Student: The target is a lipocalin/cytosolic fatty-acid binding domain-containing protein from Ditrysia, with this sequence: MLIKHLIFAASFCVVHAYFTLPGKCPADVQLQQEFRLADFFGKWYQAYHYSSDEQQQNNCSVLELQTKPSGIYLNQSRIDRGLFHRYSIAKLEIPSNLEDAAKLNVKFFFENAPRRLRIRRYPFSVLATNYQYYATVYTCQYSPLTDKHFIYIWILSRNPILNDVSKELATKPLSQLGIDVTKIKKDDLTRCTPKYYEDSQTEPMTFRYPVPV

The starting design is a 70-residue minibinder: RRSLDDLSDDQVDSYWFAVSHYAANQRSGDEELDELMDRIYDAADRGDADEFEDVLFEILDYIEAEEAAQ

Folding the sequences together gives this model.
């Protein structure tokens, strides 16, 4: 009885920190010029994220881009509310146009989802990166139901701590998005142990989450 | 109008994104939305496509009413 109530409460307390703005997604967002996907591969720590939620809910968020024989994949791992190890795996879709090279999409396959929701695609747009230190990535979803759009921003770092110069460079392109940059939240990665990333058993994120976050 | 067959895959995905985001970002204590979400997840787990669709439209109506009240 108590365990069931705790499980339900934990499920209902999961919050995804999309920023909400009226209207449609911004048009004509300028992306990383001359984007080189091969230099973008490897591990990225989420050093900052954009959140409308006052409470810290996600820890140790790590993204990794890697090639496999079947394609290029984005693997995300994190700890929700300090307790629940989550992961997601998406296949990267690359635009055929070199001018749009940074306008990536991620495709999730949810085997156990209702048929109409088994394959879901989301933008994964690289706004800026120097490949060696930082990257700024954004996604936007429009809801006709509410006439609002929802933005999530990853400020990624090759190291668990992003230096101040890289942080300034990473935040500069956000002015195009019509957001309050003071609401960017720092992720505390100093308490994440290396074994946590290497040996942890994690649960896959399902279609129930408002992915890609 | 109240059938997923009348909607494109993009529209269905957009609706599900809005539902899942709304449920994930609600303040605690919205028992009506919580019960609706429990019902739709249960229908999905059982593979009951008709019940899934019916509850989805109930949730969309709920969200629309909540947004209009603001």
């Amino acid at each position: 009885m108590l365990i069931k109530h705790l499980i339900f409460a934990a499920s209902f307390c999961v919050v995804h920190a999309y920023f909400t703005l009226p209207g449609k997604c911004p048009a004509d967002v300028q992306l990383q010029q001359e984007f080189r996907l091969a230099d973008f591969f490897g591990k990225w720590y989420q050093a900052y994220h954009y959140s409308s939620d006052e409470q810290q809910q996600n820890n140790c968020s790590v993204l990794e881009l890697q090639t496999k024989p079947s394609g290029i994949y984005l693997n995300q791992s994190r700890i929700d509310r300090g307790l629940f190890h989550r992961y997601s795996i998406a296949k990267l879709e690359i635009p055929s146009n070199l001018e749009d090279a940074a306008k990536l999409n991620v495709k999730f396959f949810f085997e156990n989802a209702p048929r109409r929701l088994r394959i879901r695609r989301y933008p994964f747009s690289v706004l800026a990166t120097n490949y060696q230190y930082y990257a700024t990535v954004y996604t936007c979803q429009y809801s006709p139901l509410t006439d609002k759009h929802f933005i999530y921003i990853w400020i990624l770092s090759r190291n668990p701590i992003l230096n101040d110069v890289s942080k300034e460079l990473a935040t500069k392109p956000l002015s195009q998005l019509g957001i309050d940059v003071t609401k960017i939240k720092k992720d505390d990665l100093t308490r994440c142990t290396p074994k946590y990333y290497e040996d942890s058993q994690t649960e896959p994120m399902t279609f129930r989450y408002p992915v890609p976050v | 109008r109240r059938s997923l067959d009348d909607l494109s895959d993009d529209q269905v995905d957009s609706y599900w994104f809005a539902v899942s985001h709304y449920a994930a970002n609600q303040r605690s204590g919205d028992e009506e939305l919580d019960e609706l979400m429990d019902r739709i997840y249960d229908a999905a787990d059982r593979g009951d496509a008709d019940e899934f669709e019916d509850v989805l439209f109930e949730i969309l109506d709920y969200i629309e009413a909540e947004e209009a009240a603001q």

How does it sit?

Tutor: Its opening loop holds target Arg116. Its first helix lays Trp16 against target Leu117 and Phe207, and Phe17 and His21 against target Tyr18 and Phe150. The second helix reaches target Pro114 and Arg208, and the third runs from target Pro114 to Leu145 and Lys148. All structures and binding effects here are computed and would need experiments to confirm them.

Student: The first step is Ser20Gln, where the serine rests against target Pro210. Is predicted binding gained or reduced?

Tutor: Neither; it's about unchanged. Glutamine adds hydrogen bonds to the backbone of target Phe207 and Arg208, perhaps offset by the cost of ordering a flexible side chain. The starting design remains the incumbent, our best so far.

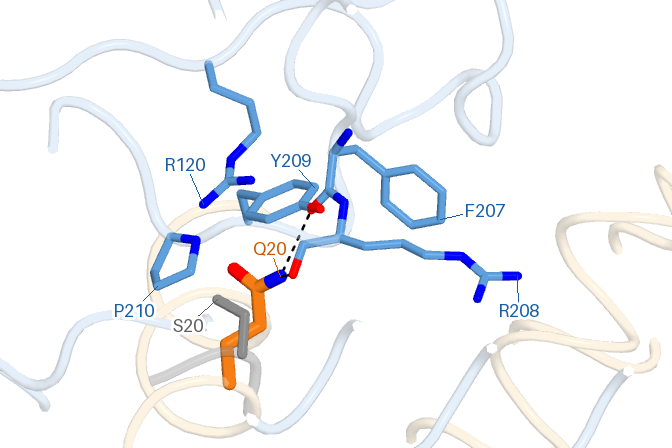
Ser20Gln near target Phe207, Arg208 and Pro210, with the old side chain gray, the new one orange and target residues blue. Each close-up shows one of several predicted models, with close polar atoms joined by dashes; some don't hold up in repeat predictions, and the text doesn't count them.

Student: Leu7 hydrogen-bonds through its backbone to target Arg116. Predicted gain, loss or no change from Leu7Pro?

Tutor: A large loss, and the model cannot place the binder reliably. Proline may restrict the loop too much for it to meet that arginine. Leucine stays.

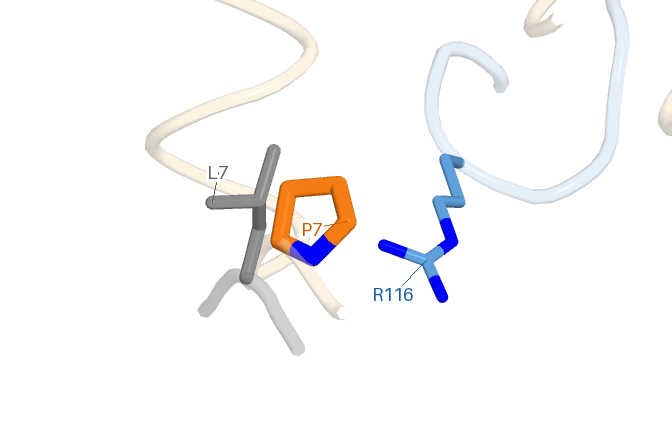
Leu7Pro near target Arg116.

Student: Ala44 touches target Pro114. Does Ala44Leu raise, lower or preserve predicted binding?

Tutor: It lowers it sharply. Leucine keeps that contact and binder Asp5 pairs with target Arg115, but binder Trp16 loses its hydrogen bond to the backbone of target Phe207. The spot probably lacks room, so alanine stays.

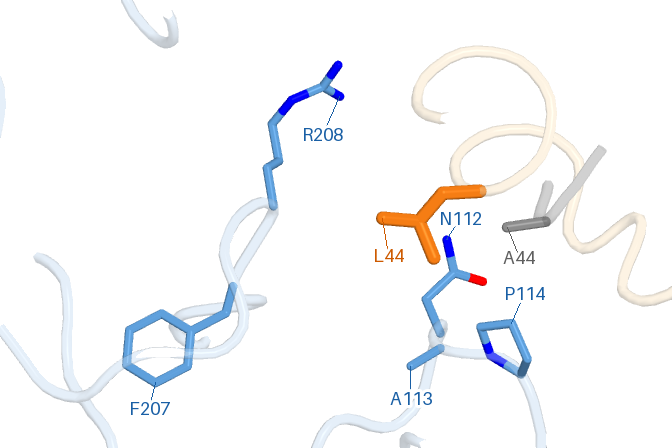
Ala44Leu near target Pro114 and Phe207.

Student: Next come Val12Phe, Phe17Leu and Ala24Ser together. Val12 leans on target Arg116, Phe17 on target Tyr18, Gln141, Phe150 and Pro210, and Ala24 hardly reaches the target. Where is this variant predicted to land relative to the incumbent?

Tutor: On par, so the incumbent stays. Phe12 adds target Leu117, Leu17 meets target Gln141 and Ser143, and Ser24 remains peripheral. The binder shifts, with Trp16 leaving target Phe207 for Pro210 and its neighbors. Gains and losses may cancel.

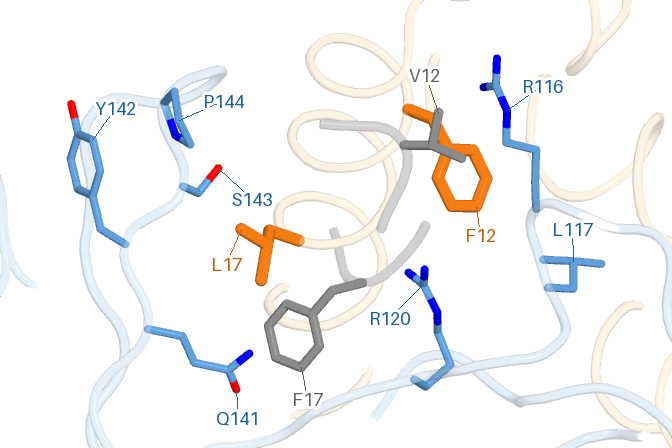
Phe17Leu and Val12Phe near target Arg116, Leu117, Gln141 and Ser143.

Student: Ser8 makes another backbone hydrogen bond to target Arg116. Is predicted binding gained or reduced with Ser8Gln?

Tutor: Greatly reduced. Glutamine only grazes the arginine, and the bond is gone. Serine may help shape the turn into the first helix, and it stays.

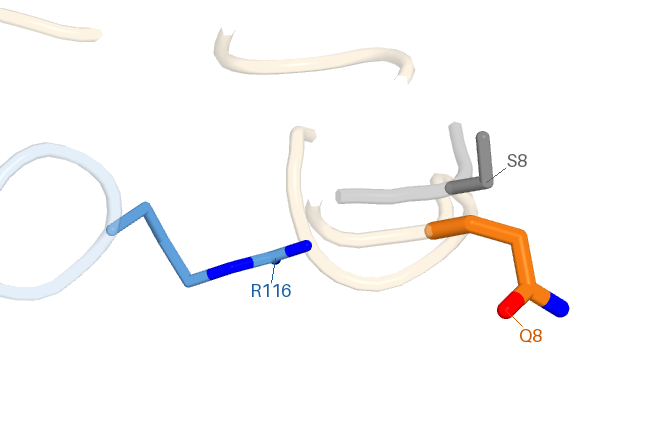
Ser8Gln near target Arg116.

Student: Phe52 lies against target Pro114 and Leu117. Predicted gain, loss or no change from Phe52Trp?

Tutor: A large loss. Tryptophan touches both, but the binder moves and Trp16 loses its bond to target Phe207. The larger ring probably spoils a close fit, so phenylalanine stays.

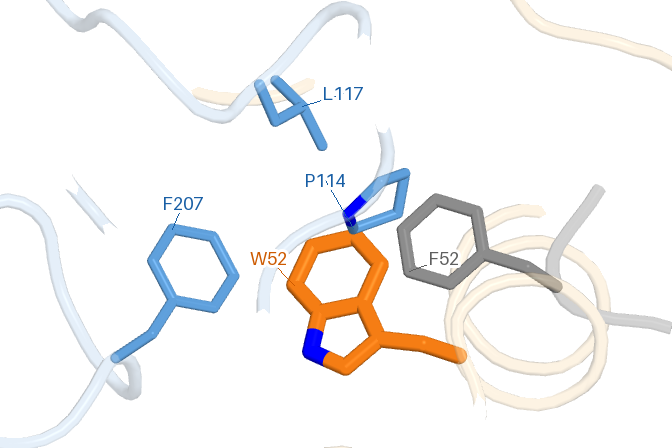
Phe52Trp near target Pro114, Leu117 and Phe207.

Student: Now Phe17Arg, Asn25Gln and Glu64Lys. Phe17 sits by target Tyr18, Gln141, Phe150 and Pro210, Asn25 brushes target His16, and Glu64 touches target Leu145. Do they raise, lower or preserve predicted binding?

Tutor: They roughly preserve it and aren't kept. Arg17 retains only target Gln141, Gln25 hydrogen-bonds to target Thr20, and Lys64 still touches target Leu145. Binder Ile63 and Glu67 lose some packing. The effects can't be separated, but the ring at 17 looks dispensable.

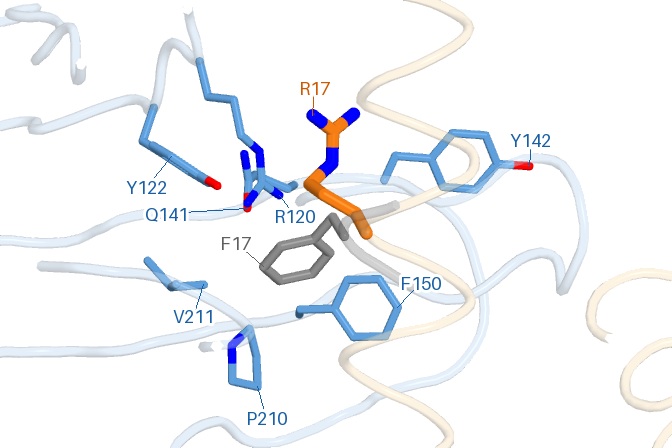
Phe17Arg near target Arg120, Gln141 and Phe150.

Student: Where is Phe17Asn alone, replacing that same ring, predicted to land?

Tutor: Above the incumbent, which it replaces. Asparagine hydrogen-bonds to target Arg120, while binder His21 gains a bond to target Gln141 and contact with Pro210. A compact polar residue probably suits these polar neighbors and leaves the histidine room.

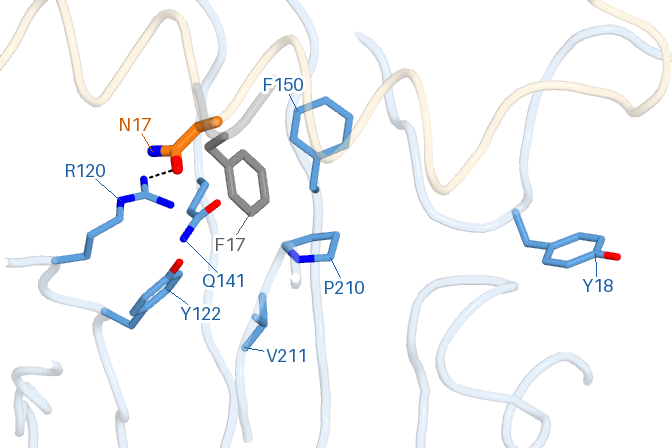
Phe17Asn near target Tyr18, Arg120 and Gln141.

Student: His21 now hydrogen-bonds to target Gln141 and Tyr152 and nestles against Phe150 and Pro210. Is predicted binding gained or reduced with His21Leu?

Tutor: Greatly reduced. Leucine touches only target Tyr18, and the binder shifts. The site seems to want a flat ring with polar atoms, so histidine stays.

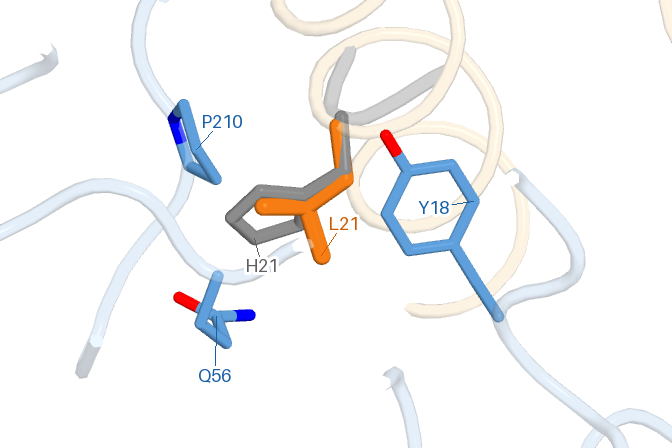
His21Leu near target Tyr18 and Pro210, with the earlier binder superimposed on the new pose.

Student: Asn17 has its bond to target Arg120. Predicted gain, loss or no change from Asn17Arg?

Tutor: A large loss. Arginine gives up that bond, meeting target Gln141 and the backbone of Tyr142 instead, and binder Ile63 and Glu64 leave target Leu145. A long positive side chain probably suits target Arg120 poorly. The earlier tie was against phenylalanine and involved other swaps. Asparagine stays.

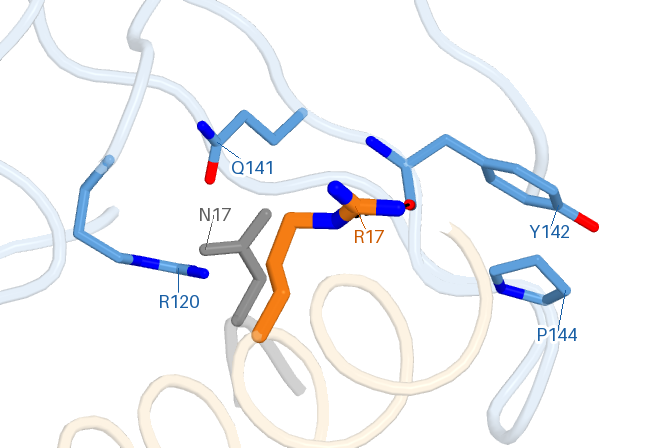
Asn17Arg near target Arg120, Gln141 and Tyr142.

Student: Asp13 forms a salt bridge with target Arg120. Does Asp13Ala raise, lower or preserve predicted binding?

Tutor: It lowers it sharply. Alanine only skims target Leu117, the binder moves, and His21 loses its bond to target Gln141. Position 13 probably needs enough reach to engage the arginine, so the swap is dropped.

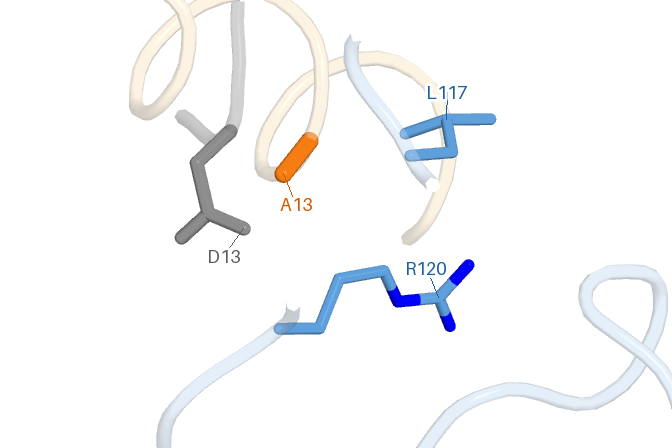
Asp13Ala near target Leu117 and Arg120.

Student: Ala18 scarcely contacts target Ser143 and Leu145. Where is Ala18Thr predicted to land?

Tutor: Above the incumbent, and it carries forward. Threonine fits against target Ser143 and hydrogen-bonds to it, apparently filling a small gap with a suitable hydroxyl.

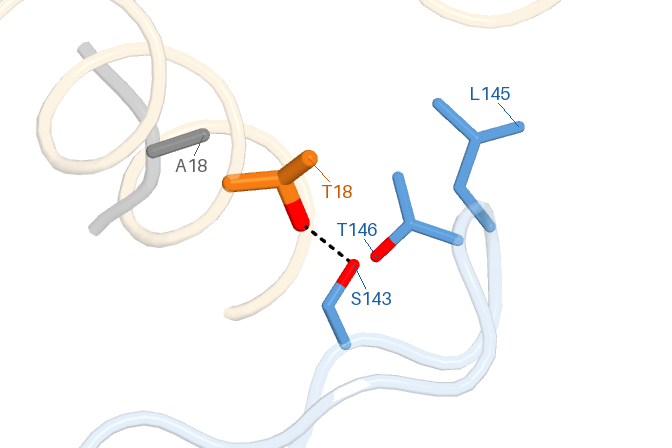
Ala18Thr near target Ser143, Leu145 and Thr146.

Student: Phe52 still covers target Pro114 and Leu117. Is predicted binding gained or reduced with Phe52Arg?

Tutor: Greatly reduced. Arginine meets target Ala113 and Pro114 but leaves Leu117. The binder shifts, breaking the bonds from Trp16 to target Phe207 and Asn17 to target Arg120. Charge likely suits this greasy patch badly, so phenylalanine stays.

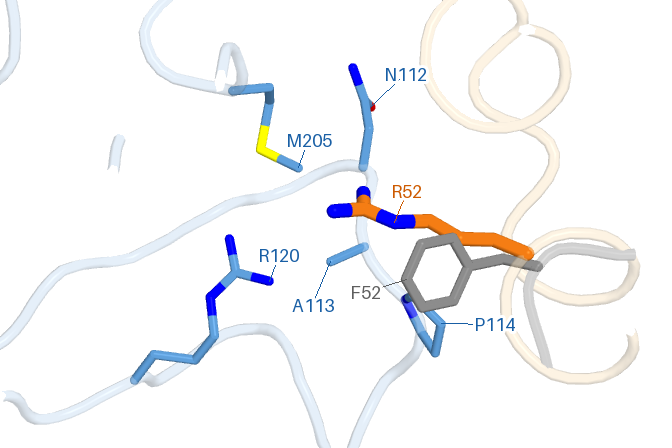
Phe52Arg near target Ala113 and Pro114, with the earlier binder superimposed on the new pose.

Student: Take Ser8Asp, Thr18Ile and Tyr41Ser. Ser8 now only grazes target Arg116, Thr18 bonds to target Ser143, and Tyr41 lies along target Arg208. Predicted gain, loss or no change?

Tutor: A large loss, so none is kept. Asp8 remains marginal, Ile18 and Ser41 find no lasting partner, and the binder shifts. Losing the threonine's hydroxyl and the tyrosine's ring may both matter, but no swap can be singled out.

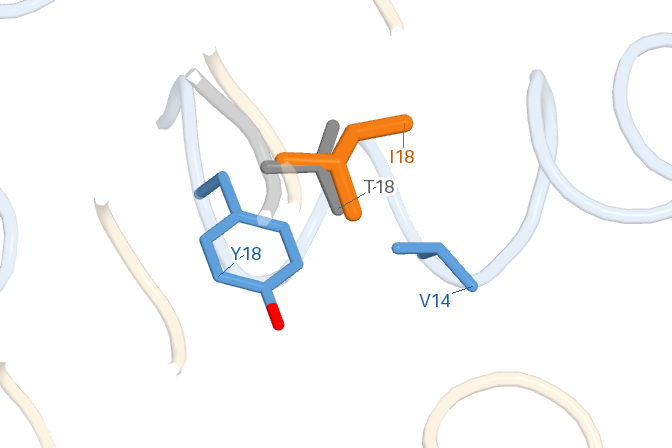
Thr18Ile near target Val14 and Tyr18, with the earlier binder superimposed on the new pose.

Student: Next are Asp13His, Ala49Glu and Glu67Asp. Asp13 pairs with target Arg120, Ala49 has no regular partner, and Glu67 touches target Thr146 and pairs with Lys148. Do they raise, lower or preserve predicted binding?

Tutor: They raise it, and all three join the incumbent. His13 lies against target Arg120 and bonds to the backbone of Arg116. Glu49 reaches target Pro114 and bonds to the backbone of Arg115, while Asp67 keeps the old contacts. The added backbone bonds may explain it, though the credit can't be divided. The salt bridge at 13 appears replaceable.

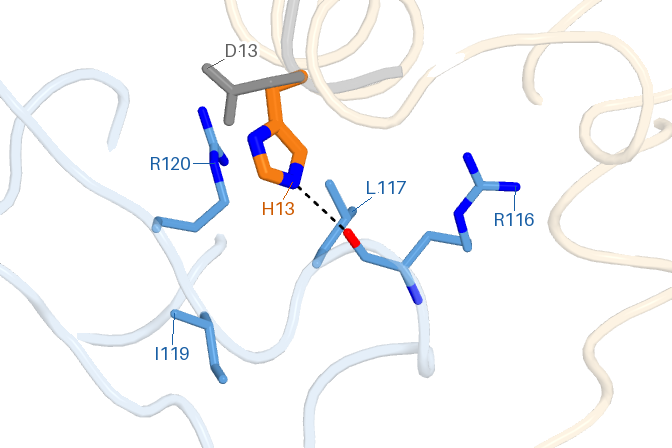
Asp13His near target Arg116, Leu117 and Arg120.

Student: Consider Trp16Leu, Ser28Trp and Phe52Lys. Trp16 and Phe52 both touch target Leu117 and Phe207; the first also bonds to that phenylalanine's backbone, and the second covers target Pro114. Ser28 has no stable contact. Where is the variant predicted to land?

Tutor: Far below the incumbent, which stays. In a shifted pose, Leu16 and Lys52 leave target Phe207 and reach toward Val213, while Trp28 finds no partner. Removing both rings probably dismantles a hydrophobic cluster, though their shares are unknown.

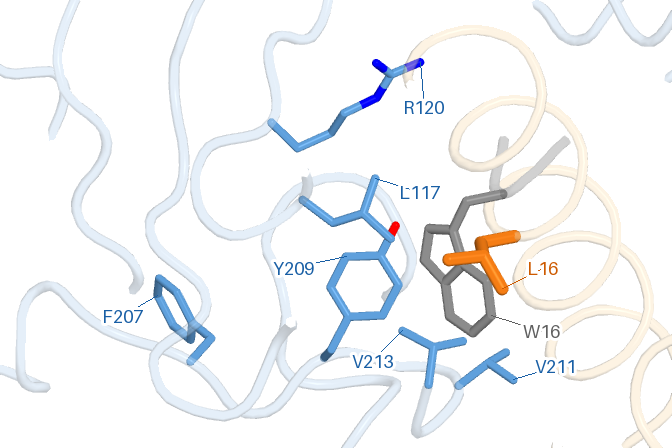
Trp16Leu near target Leu117, Phe207, Val211 and Val213.

Student: Now Asn17Glu, Glu64Lys and Asp67Glu. Asn17 engages target Arg120 and Gln141, Glu64 touches target Leu145, and Asp67 meets target Thr146 and Lys148. Is predicted binding gained or reduced?

Tutor: Reduced, so they are dropped. Glu17 forms a salt bridge with target Arg120 and bonds to Tyr122, Lys64 adds a bond to the backbone of target Leu145, and Glu67 keeps its partners. But the binder shifts, and its Tyr22 leaves target Thr146 and Phe150, which may outweigh the new bonds.

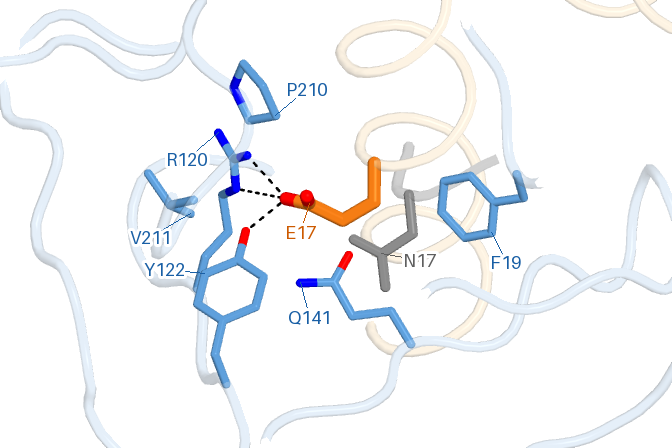
Asn17Glu near target Arg120, Tyr122 and Gln141.

Student: His21 sits among target Tyr18, Gln141, Phe150 and Pro210, bonding to Gln141 and Tyr152. Predicted gain, loss or no change from His21Phe?

Tutor: A loss, though milder than leucine's earlier. Phenylalanine preserves the packing but makes neither hydrogen bond, suggesting that both the ring and its nitrogens count. Histidine stays.

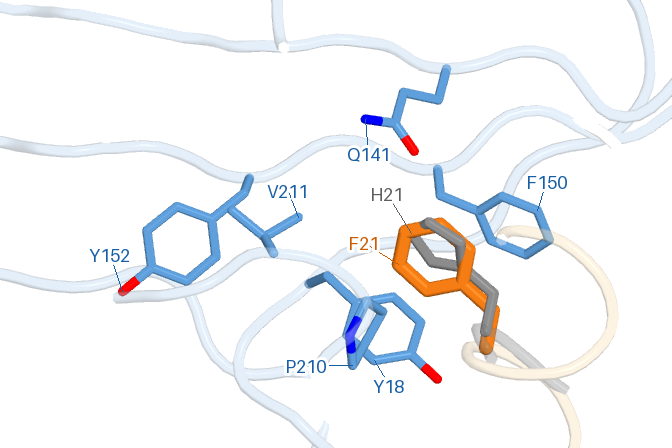
His21Phe near target Tyr18, Gln141, Phe150 and Tyr152.

Student: Which design comes out best overall?

Tutor: The one carrying Asp13His, Phe17Asn, Ala18Thr, Ala49Glu and Glu67Asp. It is predicted to bind far better than the start, with a confidently modelled interface. Its sequence is: RRSLDDLSDDQVHSYWNTVSHYAANQRSGDEELDELMDRIYDAADRGDEDEFEDVLFEILDYIEAEDAAQ

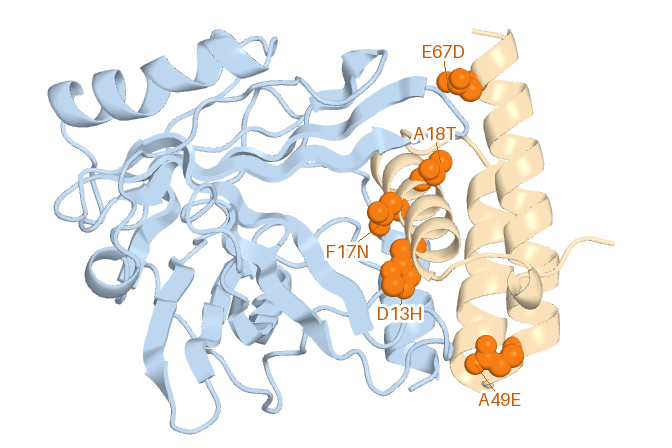
The whole final complex, with the target pale blue, the binder pale orange and side chains that differ from the start as orange spheres.

Student: So what does this target want from a binder?

Tutor: The predictions favor a snug hydrophobic cluster over target Pro114, Leu117 and Phe207, made from binder Trp16, Phe52 and a small Ala44. Beside it they favor compact polar side chains: Asn17 for target Arg120, Thr18 for target Ser143, and His21, whose ring both packs and bonds to target Gln141 and Tyr152. Position 13 does well with a residue that reaches target Arg120, with histidine favored in company with Glu49 and Asp67. Around the edge, binder Asp9, Asp45 and Asp67 pair with target Arg116, Arg208 and Lys148, and the opening loop, with Leu7 and Ser8, curls against target Arg116.

The predictions argue against proline at binder position 7, glutamine at 8, alanine at 13, arginine at 17, nonpolar replacements at 21, and extra bulk at 44 or bulk or positive charge at 52. They also warn against chasing new hydrogen bonds at the expense of the existing fit.